# An antibody against the bacterial toxin RelE2, one substitution at a time

The surface in question is a mostly greasy patch on RelE2, a bacterial toxin. A short strand near the start of the chain forms one side of it, and two helices supply the rest. Valines, isoleucines, prolines and a tryptophan make up most of the patch, with a few arginines and an aspartate around them. The binder is an antibody Fv, a heavy and a light chain, and the heavy chain does most of the covering. The structures are modelled, and every effect described here is a structure prediction model's own judgement of the interface; nothing was measured.

Target, RelE2: MPIVWLPAAVQDIIHIRTYISDNDPVSARNVAQRIDQSVSNLAKMPNMGRPGRLLGTRELVVSGTPYLAVYRVQNSRVEILRVLHGRQPFPDNDTI

Starting antibody: VH: QVQLQQSGAELVRAGSSVKMSCKASGYTFTDSFMNWVKQRPGQGLEWIGYIFPIIGSTSYNEKFKGKTTLTVDRSSSTAYMQLRSLTSEDAAVYFCARGIVKGKYLPHGFLDSWGQGTTLTVSS VL: DIQMTQTTSSLSASLGDRVTISCRASQDVSKYLNWYQQKPDGTVKLLIYYASKLESGVPSRFSGSGSGTDYSLTISNLEHEDIATYFCQQGKSYVITFGGGTKLEIK

Structure prediction before any mutation:
């Protein structure tokens, strides 16, 4: 099942890379690698995330990081909607 | 400004593999998608797939799954496409094209900058 | 997959003419429709995005229109530099697809 990165999730990834690189460049590469590893598992195991706080979504904790991927399974694809810090206020789902 | 410089023309035997490159400059390489597009003589353009360099995630048109492998070297801002088990059907011009976030477009659906193309010829 | 059809494969016109190139999608693409110009040397350039928005640096004699499944590219006041093949492309679905192209020649 293909993994598709939606625009907001791409922006989240860029923000995460920028923020970590400004503070700890080595950690930025490690976090990116862990996000890839965790999200790639969804291609074969799309239901491994927990039911999400937003209707119709699921949440995958990115192992070894404080981040989680918000995604949905739609049209035989895994759509990555957001990548959020676990301590962040959850976004208003009216705009996702 | 944004430049995508592709590797030179290739002449390769049927059954073997080829790897071509696309060197990016003028922007932050990791923050955009790199797409690959095939053009056969007398035929239109076909989307092959993309790679998202920050994380290395790839997605392929099902038609090209198993034929192609997309990779990047982040330190040199270079994307690569490998084609394997070449046949005459693989003879084409191959483009790299940058995909960026634009409004509600899927990021690979807005191709704002293109390389010059790499011509592949397949010999028997 | 969404099929993109450009029924006119080649078109001949005179300098200064106004031409319209058509593109039809097999299903609604909601204006996620781009136009590209491929020069004879093979170089490709984005002209129009979101059906009607002009990319930076593209001359204003190019315009796009359409919605749903039916789209068009209009070139007014044709110049020699407009000799090219023009492709439409939908960016609505995961598998992005292109029209077969319309080759423009100037008499």
């Amino acid at each position: 099942m293909p993994i598709v990165w939606l625009p907001a999730a791409v922006q989240d990834i860029i923000h995460i890379r920028t923020y970590i690189s400004d503070n700890d460049p080595v950690s930025a590469r490690n976090v990116a690698q862990r996000i890839d590893q965790s999200v790639s598992n969804l291609a074969k195991m799309p239901n491994m995330g927990r039911p999400g706080r937003l209707l119709g979504t699921r949440e995958l904790v990115v192992s070894g990081t404080p981040y989680l991927a918000v995604y949905r399974v739609q049209n035989s694809r895994v759509e990555i909607l957001r990548v959020l810090h676990g301590r962040q206020p959850f976004p208003d789902n009216d705009t996702i | 400004q944004v430049q995508l410089q592709q590797s030179g023309a290739e002449l390769v035997r049927a059954g073997s593999s080829v790897k071509m490159s696309c060197k990016a400059s003028g922007y932050t390489f990791t923050d955009s998608f790199m797409n690959w597009v095939k053009q056969r003589p007398g035929q239109g353009l076909e989307w092959i797939g993309y790679i998202f360099p920050i994380i290395g995630s790839t997605s392929y048109n099902e038609k090209f799954k198993g034929k192609t492998t997309l990779t990047v070297d982040r330190s040199s801002s270079t994307a690569y496409m490998q084609l394997r088990s070449l046949t005459s059907e693989d003879a084409a011009v191959y483009f790299c094209a940058r995909g960026i976030v634009k409004g509600k477009y899927l990021p690979h659906g807005f191709l704002d900058s293109w390389g010059q193309g790499t011509t592949l010829t397949v010999s028997s | 997959d969404i099929q993109m059809t450009q029924t006119t494969s080649s078109l001949s016109a005179s300098l200064g003419d106004r031409v319209t190139i058509s593109c039809r999608a097999s299903q609604d693409v909601s204006k996620y429709l781009n136009w590209y110009q491929q020069k004879p040397d093979g170089t490709v350039k984005l002209l129009i995005y979101y059906a009607s928005k002009l990319e930076s640096g593209v001359p204003s004699r190019f315009s796009g229109s359409g919605s749903g499944t039916d789209y068009s590219l209009t070139i007014s006041n044709l110049e020699h530099e407009d000799i090219a093949t023009y492709f439409c492309q939908q960016g609505k679905s995961y598998v992005i697809t292109f029209g077969g192209g319309t080759k423009l020649e100037i008499k």

Residues are numbered sequentially along each chain, not by an antibody scheme.

In the starting design, three heavy-chain loops share the work. In CDR-H1, D31 forms a salt bridge with the target's R17 and F33 sits against V10. In CDR-H2, F52, I54 and I55 cover V10, I13, I14, W5 and A32, while S57 and S59 hydrogen-bond to W5 and I3. In CDR-H3, V101 and P107 meet P7 and V10. The light chain adds Y94, which touches P2, V4 and R77.

Each design below changes one residue of the working design, which is the best found so far. A substitution is carried forward only if it is predicted to do better.

1. Can you tell me whether heavy-chain G103K improves or worsens binding to the target? Worsens it, and by a large margin, according to the prediction, so the working design stays as it started. G103 sits in CDR-H3, where it makes only slight contact with the target's P7. The lysine makes no more than that itself, but nearby P107 of the heavy chain leaves P7 and settles against W5 instead. Glycine has no side chain, so a likely reason is that the loop has little room here for a long, charged one.

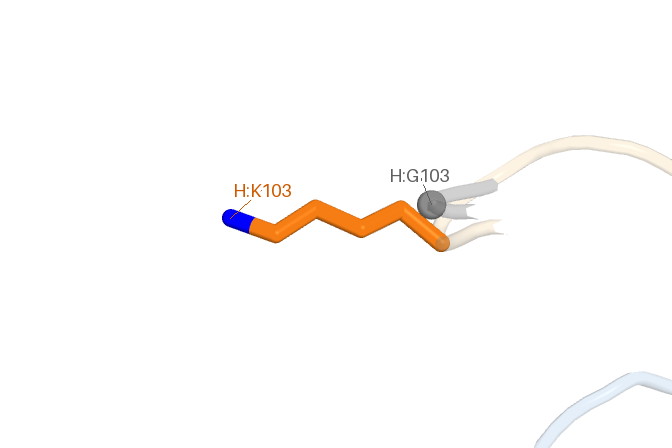
Heavy-chain G103K, with the old side chain in gray and the new one in orange; no target residue (these would be blue) is close enough to be drawn. Only one of the repeated predictions is pictured each time, with dashes for its possible hydrogen bonds; the discussion ignores those that don't recur across predictions.

2. Which direction does the affinity for the target move with heavy-chain S59V? Downward, the model expects, and the working design is unchanged. S59 is in CDR-H2, and its side chain hydrogen-bonds to the backbone of the target's I3, on the edge strand. Valine is close to serine in size but has no polar group, so that bond disappears and only a faint contact with I3 is left. The lost hydrogen bond is the probable cause: a greasy side chain cannot replace it, even beside a greasy residue.

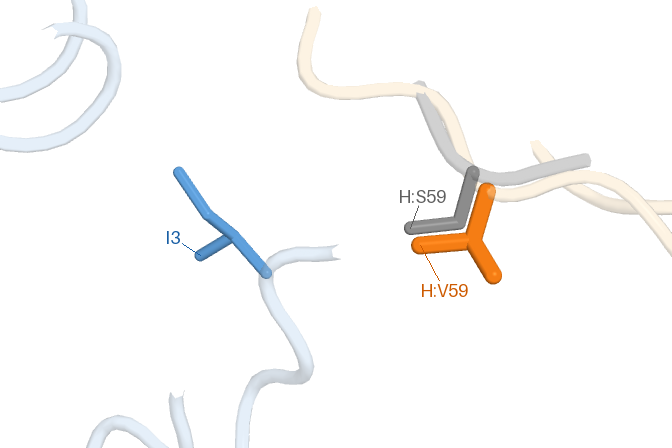
Heavy-chain S59V, drawn with the target's I3.

3. Would the heavy-chain F52L variant outcompete the running best for the target? No, plausibly it would lose, and the predicted drop is large. The original phenylalanine stays. F52 lies in CDR-H2 and rests on V10 and I13, two greasy residues of the target's first helix. The model does not place the leucine variant reliably, so there are no new contacts to compare. Leucine is still greasy, but it is smaller and has no aromatic ring, and this spot may need that bulk.

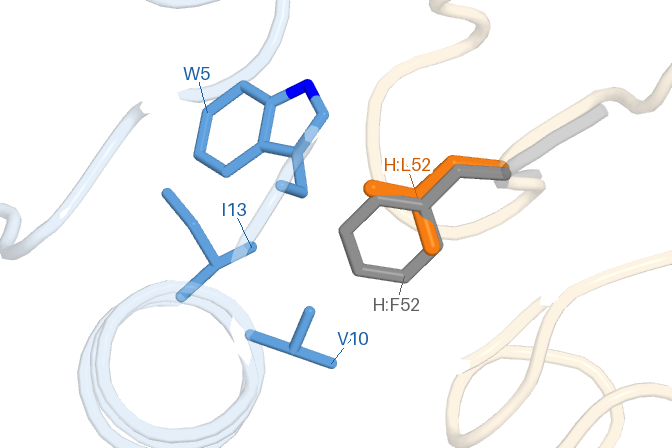
Heavy-chain F52L, drawn with the target's W5, V10 and I13.

4. With respect to the target, would you kindly let me know whether the heavy-chain I55L variant is predicted to be an improvement on the running best? Yes, an improvement, and L55 becomes part of the working design. The old I55, in CDR-H2, touches W5 and A32. The leucine keeps both and adds I13, I35 and D36, so it now reaches both helices, although P107 of the heavy chain loses its contact with P7. The two side chains match in size and greasiness, so the benefit probably comes from leucine's different shape, which meets more of the pocket.

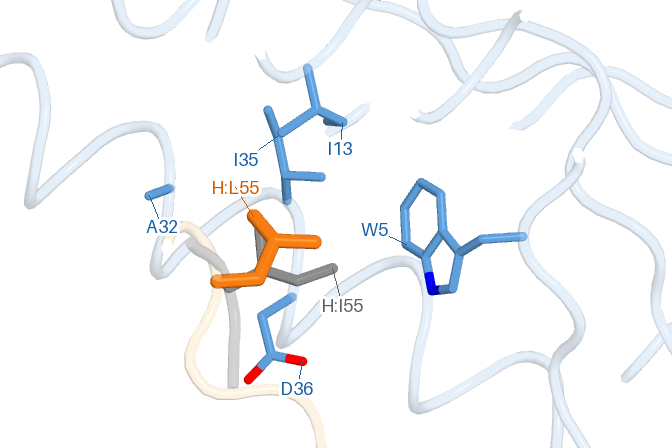
Heavy-chain I55L, drawn with the target's W5, I13, A32, I35 and D36.

5. What happens to binding if we go with heavy-chain G103L? Binding gets much weaker, by the model's estimate, and the working design keeps its glycine. This is the CDR-H3 position beside P7 again, now tried with a greasy side chain in place of a charged one. The leucine variant has no dependable predicted placement, so the contacts cannot explain the result. Since lysine also fares badly here, side-chain size looks a likelier problem than charge.

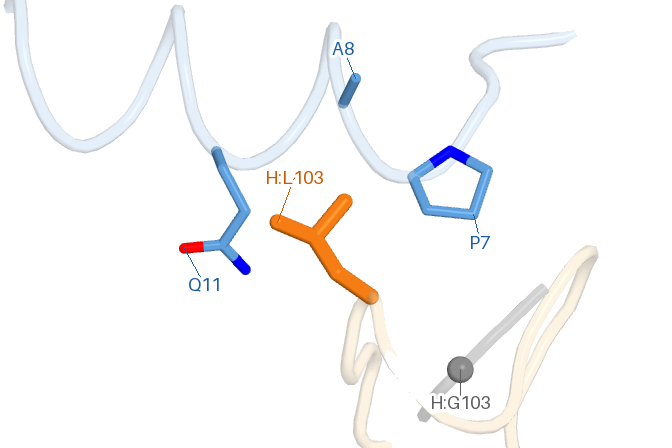
Heavy-chain G103L, drawn with the target's P7, A8 and Q11.

6. Can you tell me whether heavy-chain Y50R improves or worsens binding to the target? Worsens it, with a large predicted loss, so Y50 remains. This tyrosine, at the start of CDR-H2, only grazes I3 and W5 on the target's strand. With arginine, the model gives no trustworthy arrangement of the interface. Arginine swaps an aromatic ring for a positive charge next to an isoleucine and a tryptophan, and neither can pair with that charge, which may be why the exchange is costly.

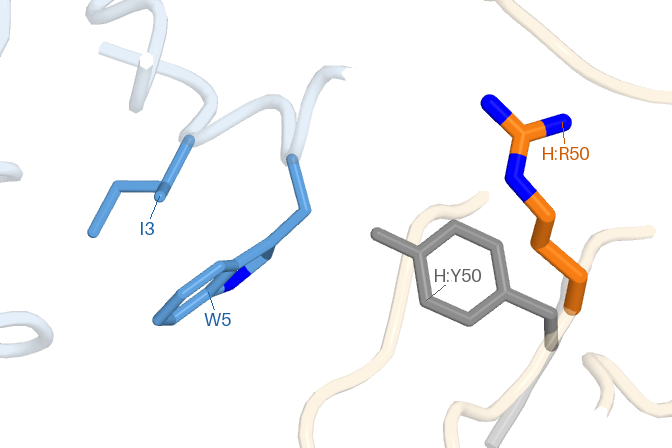
Heavy-chain Y50R, drawn with the target's I3 and W5.

7. Which direction does the affinity for the target move with heavy-chain D31K? Downward, in the model's view, and the aspartate is kept. D31, in CDR-H1, lies against I14 and forms a salt bridge with the target's R17. Lysine still lies against I14, but it carries the same charge as R17, so the salt bridge is gone. Neighbouring T30 also loses its hydrogen bond to R17. The backbone of heavy-chain I54 gains one to the same arginine, which evidently does not make up the difference. The reversed charge is the natural explanation.

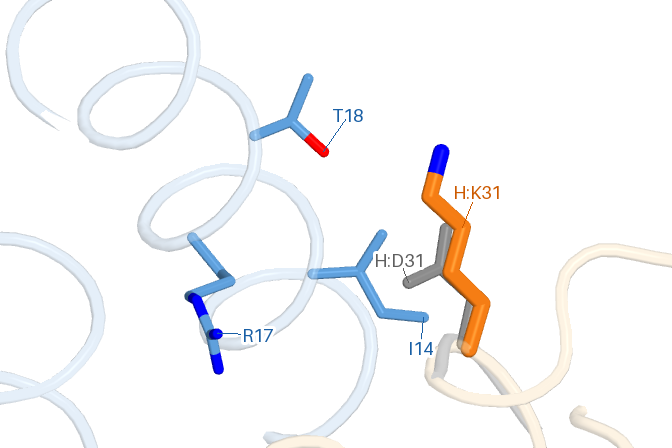
Heavy-chain D31K, drawn with the target's I14, R17 and T18.

8. Would the heavy-chain I54F variant outcompete the running best for the target? No, plausibly it would lose, and by a wide predicted margin. I54 stays in the working design. This CDR-H2 residue nestles among I13, I14 and R17 on the first helix. Phenylalanine holds on to I13 and R17 and picks up A32, but it gives up I14, and F52 beside it loses V10. The larger aromatic ring is probably too big for this place and disturbs its neighbour.

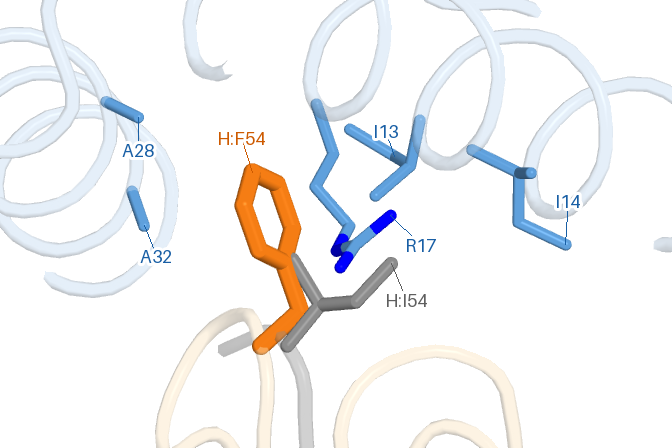
Heavy-chain I54F, drawn with the target's I13, I14, R17, A28 and A32.

9. With respect to the target, would you kindly let me know whether the heavy-chain F33I variant is predicted to be an improvement on the running best? No, a step backward, and a large one; F33 is retained. In CDR-H1, F33 covers the target's V10. Isoleucine makes no lasting contact with the target at all. The damage also spreads: T30 and D31 lose their links to R17, and L55 loses I35. Isoleucine is greasy too, so the likely shortfall is size, with the smaller side chain failing to fill the space.

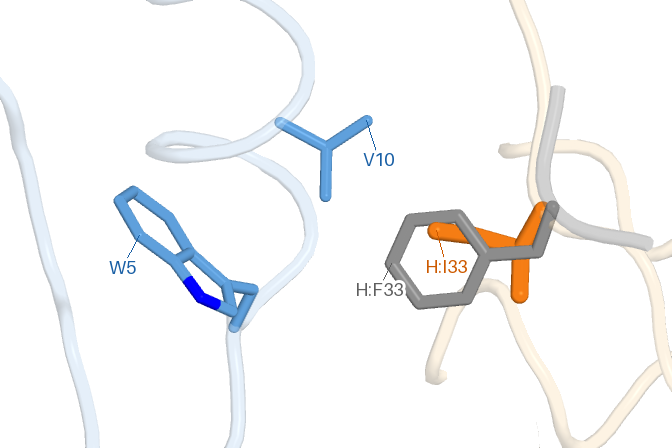
Heavy-chain F33I, drawn with the target's W5 and V10.

10. What happens to binding if we go with light-chain Y94L? It improves, the model predicts, and L94 joins heavy-chain L55 in the working design. Y94, in CDR-L3, touches P2, V4 and R77. Leucine keeps P2 and V4 and lets go of R77. Meanwhile the heavy chain's CDR-H3 comes into fuller contact, with L106 meeting V4 and P107 reaching L6 and P7. A smaller, wholly greasy side chain seems to suit this greasy edge better, and the contact with R77 appears to be dispensable.

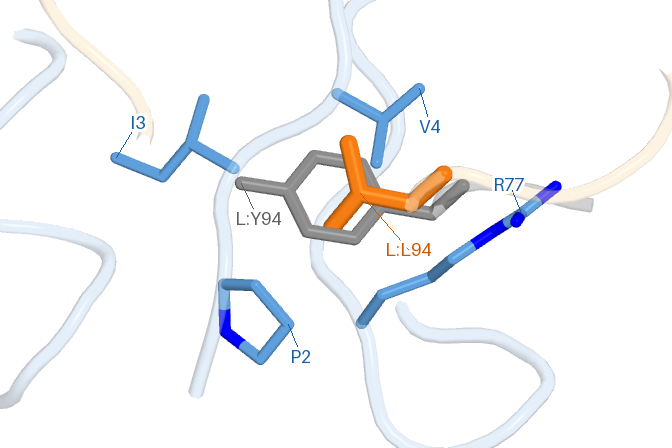
Light-chain Y94L, drawn with the target's P2, I3, V4 and R77.

11. Can you tell me whether heavy-chain L55F improves or worsens binding to the target? Worsens it, according to the prediction, so the working design keeps L55. The CDR-H2 leucine now sits among W5, I13, A32 and I35. Phenylalanine holds the first three and touches D36, but misses I35. Around it, F52 loses I13, I54 loses I14 and T30 loses its hydrogen bond to R17, while V101 gains P7. The ring is probably too bulky for this pocket and costs the neighbouring residues some of their contacts.

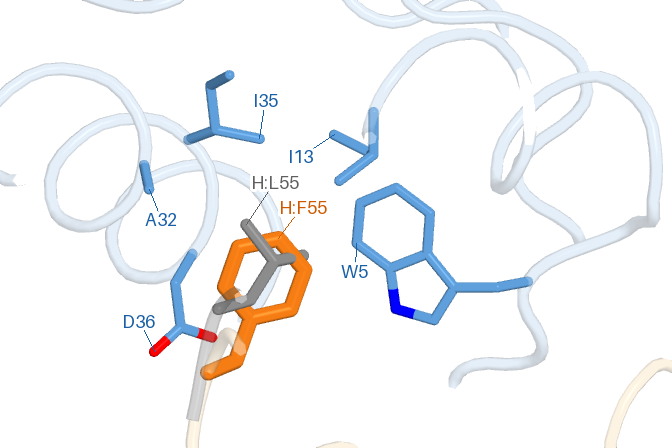
Heavy-chain L55F, drawn with the target's W5, I13, A32, I35 and D36.

12. Which direction does the affinity for the target move with heavy-chain L55I? Downward, by the model's reckoning, and L55 stays. This puts the original side chain back, now alongside the light chain's L94. Isoleucine touches only W5 and A32, giving up I13 and I35. Hydrogen bonds from I54's backbone to R29 and from S57 to D36 disappear as well, as does L106's contact with V4. With size and greasiness equal, the shape of leucine again looks like the better match.

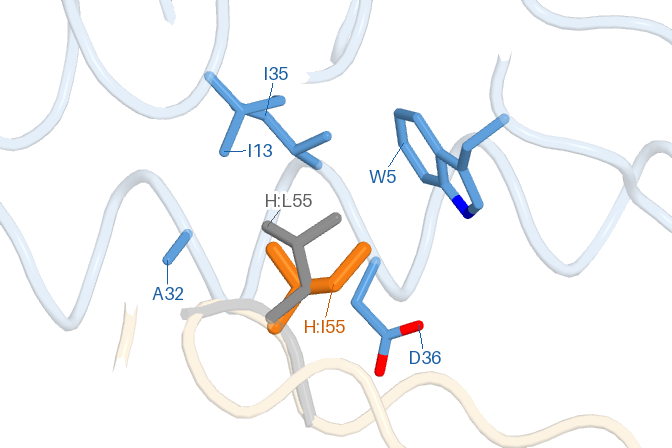
Heavy-chain L55I, drawn with the target's W5, I13, A32, I35 and D36.

13. Would the heavy-chain F52M variant outcompete the running best for the target? No, plausibly it would lose, so the phenylalanine is kept once more. F52 covers V10 and I13 on the first helix. Methionine turns up against W5 instead and leaves both of them, and P107 in CDR-H3 loses L6. Methionine is greasy and fairly long but not aromatic, which fits the idea that this position favors a broad, flat ring.

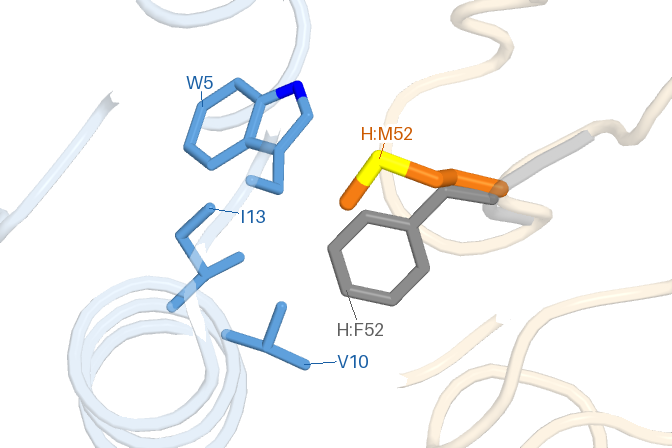
Heavy-chain F52M, drawn with the target's W5, V10 and I13.

14. With respect to the target, would you kindly let me know whether the heavy-chain G103R variant is predicted to be an improvement on the running best? No, a step backward, and a large one, so G103 is left alone. The glycine in CDR-H3 still makes only a slight contact with P7. The model finds no reliable position for the arginine variant, so its contacts say nothing about the cause. Arginine is large as well as charged, and crowding in the loop remains the simplest guess.

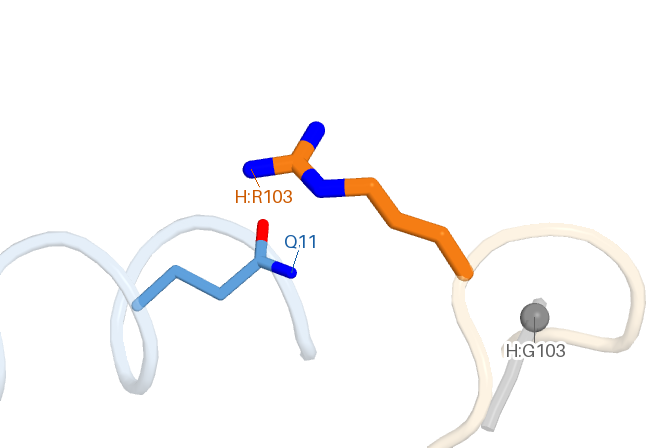
Heavy-chain G103R, with the variant laid onto the earlier design's pose and the target's Q11 drawn.

15. What happens to binding if we go with heavy-chain L55D? Binding gets much weaker, the model predicts, and L55 holds its place. The leucine is surrounded by W5, I13, A32 and I35. Aspartate is smaller and negatively charged, and the model cannot settle on a pose for it. Burying a charge among greasy residues is unfavorable, and the target's own D36 nearby is negative too, so a poor result is easy to rationalize.

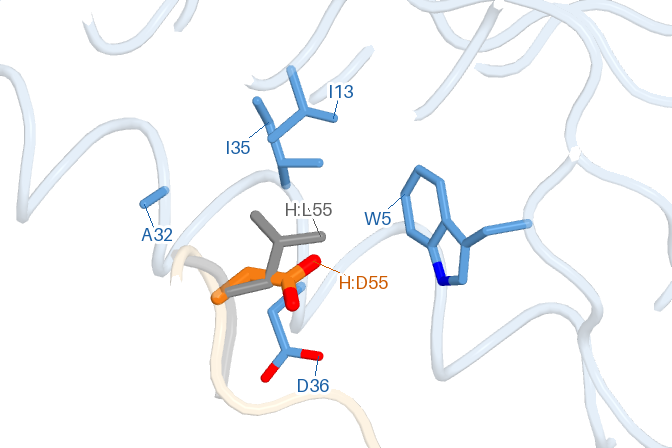
Heavy-chain L55D, with the variant laid onto the earlier design's pose and the target's W5, I13, A32, I35 and D36 drawn.

16. Can you tell me whether heavy-chain L55M improves or worsens binding to the target? Worsens it, in the model's estimate, and the working design is unchanged. Methionine keeps W5, A32 and I35 and touches D36, but loses I13 on the first helix, and I54's backbone no longer hydrogen-bonds to R29. Methionine is as greasy as this pocket seems to ask for, yet its longer, unbranched side chain probably fills it less well than leucine does.

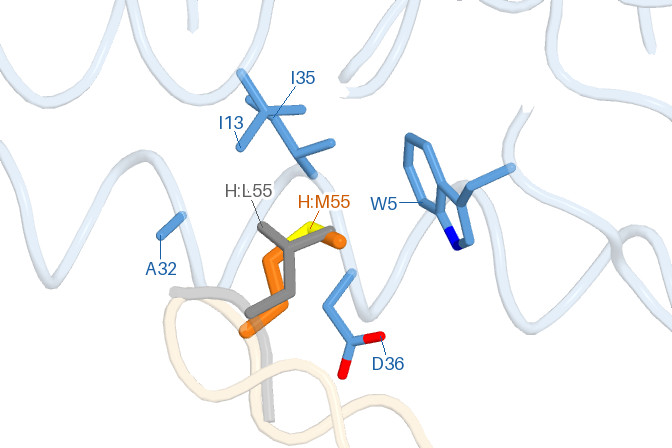
Heavy-chain L55M, drawn with the target's W5, I13, A32, I35 and D36.

The best design overall therefore carries two substitutions, I55L in the heavy chain and Y94L in the light chain. It is predicted to be far better than the starting antibody, and the model is confident of its interface. Whether it binds in reality is unknown.

Final antibody: VH: QVQLQQSGAELVRAGSSVKMSCKASGYTFTDSFMNWVKQRPGQGLEWIGYIFPILGSTSYNEKFKGKTTLTVDRSSSTAYMQLRSLTSEDAAVYFCARGIVKGKYLPHGFLDSWGQGTTLTVSS VL: DIQMTQTTSSLSASLGDRVTISCRASQDVSKYLNWYQQKPDGTVKLLIYYASKLESGVPSRFSGSGSGTDYSLTISNLEHEDIATYFCQQGKSLVITFGGGTKLEIK

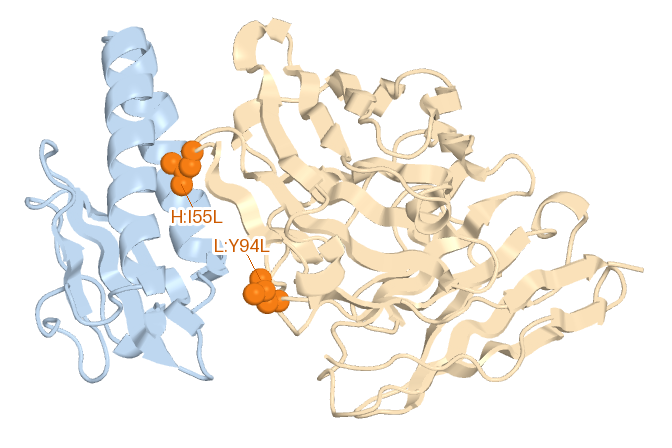
The whole final complex, with the target in pale blue, the binder in pale orange and the side chains that differ from the start shown as orange spheres.

What does this target want from a binder? Above all, the predictions favor greasy side chains of the right size and shape, set against W5 and the two helices. Heavy-chain position 55 is the clearest case. Leucine reaches W5, I13, A32 and I35 together, while isoleucine, phenylalanine and methionine each miss part of that group, and aspartate does much worse.

Over V10, the predictions favor phenylalanine at heavy-chain positions 33 and 52, where the smaller or non-aromatic replacements tried all lose. Bulk is not welcome everywhere, though. At position 54, between I13, I14 and R17, isoleucine is preferred to phenylalanine. On the light chain, leucine at 94 does better than tyrosine against P2 and V4.

Polar groups earn a place where they have a partner. An aspartate at heavy-chain position 31 suits R17, and a lysine there does not. A serine at 59 bonds to the backbone of I3, which valine cannot do.

Two heavy-chain positions with little target contact of their own are still sensitive. Position 103 is best left as glycine, since lysine, leucine and arginine all bring large predicted losses, and Y50 should not become arginine. The contacts do not fully explain either result, so those two lessons are more tentative than the rest.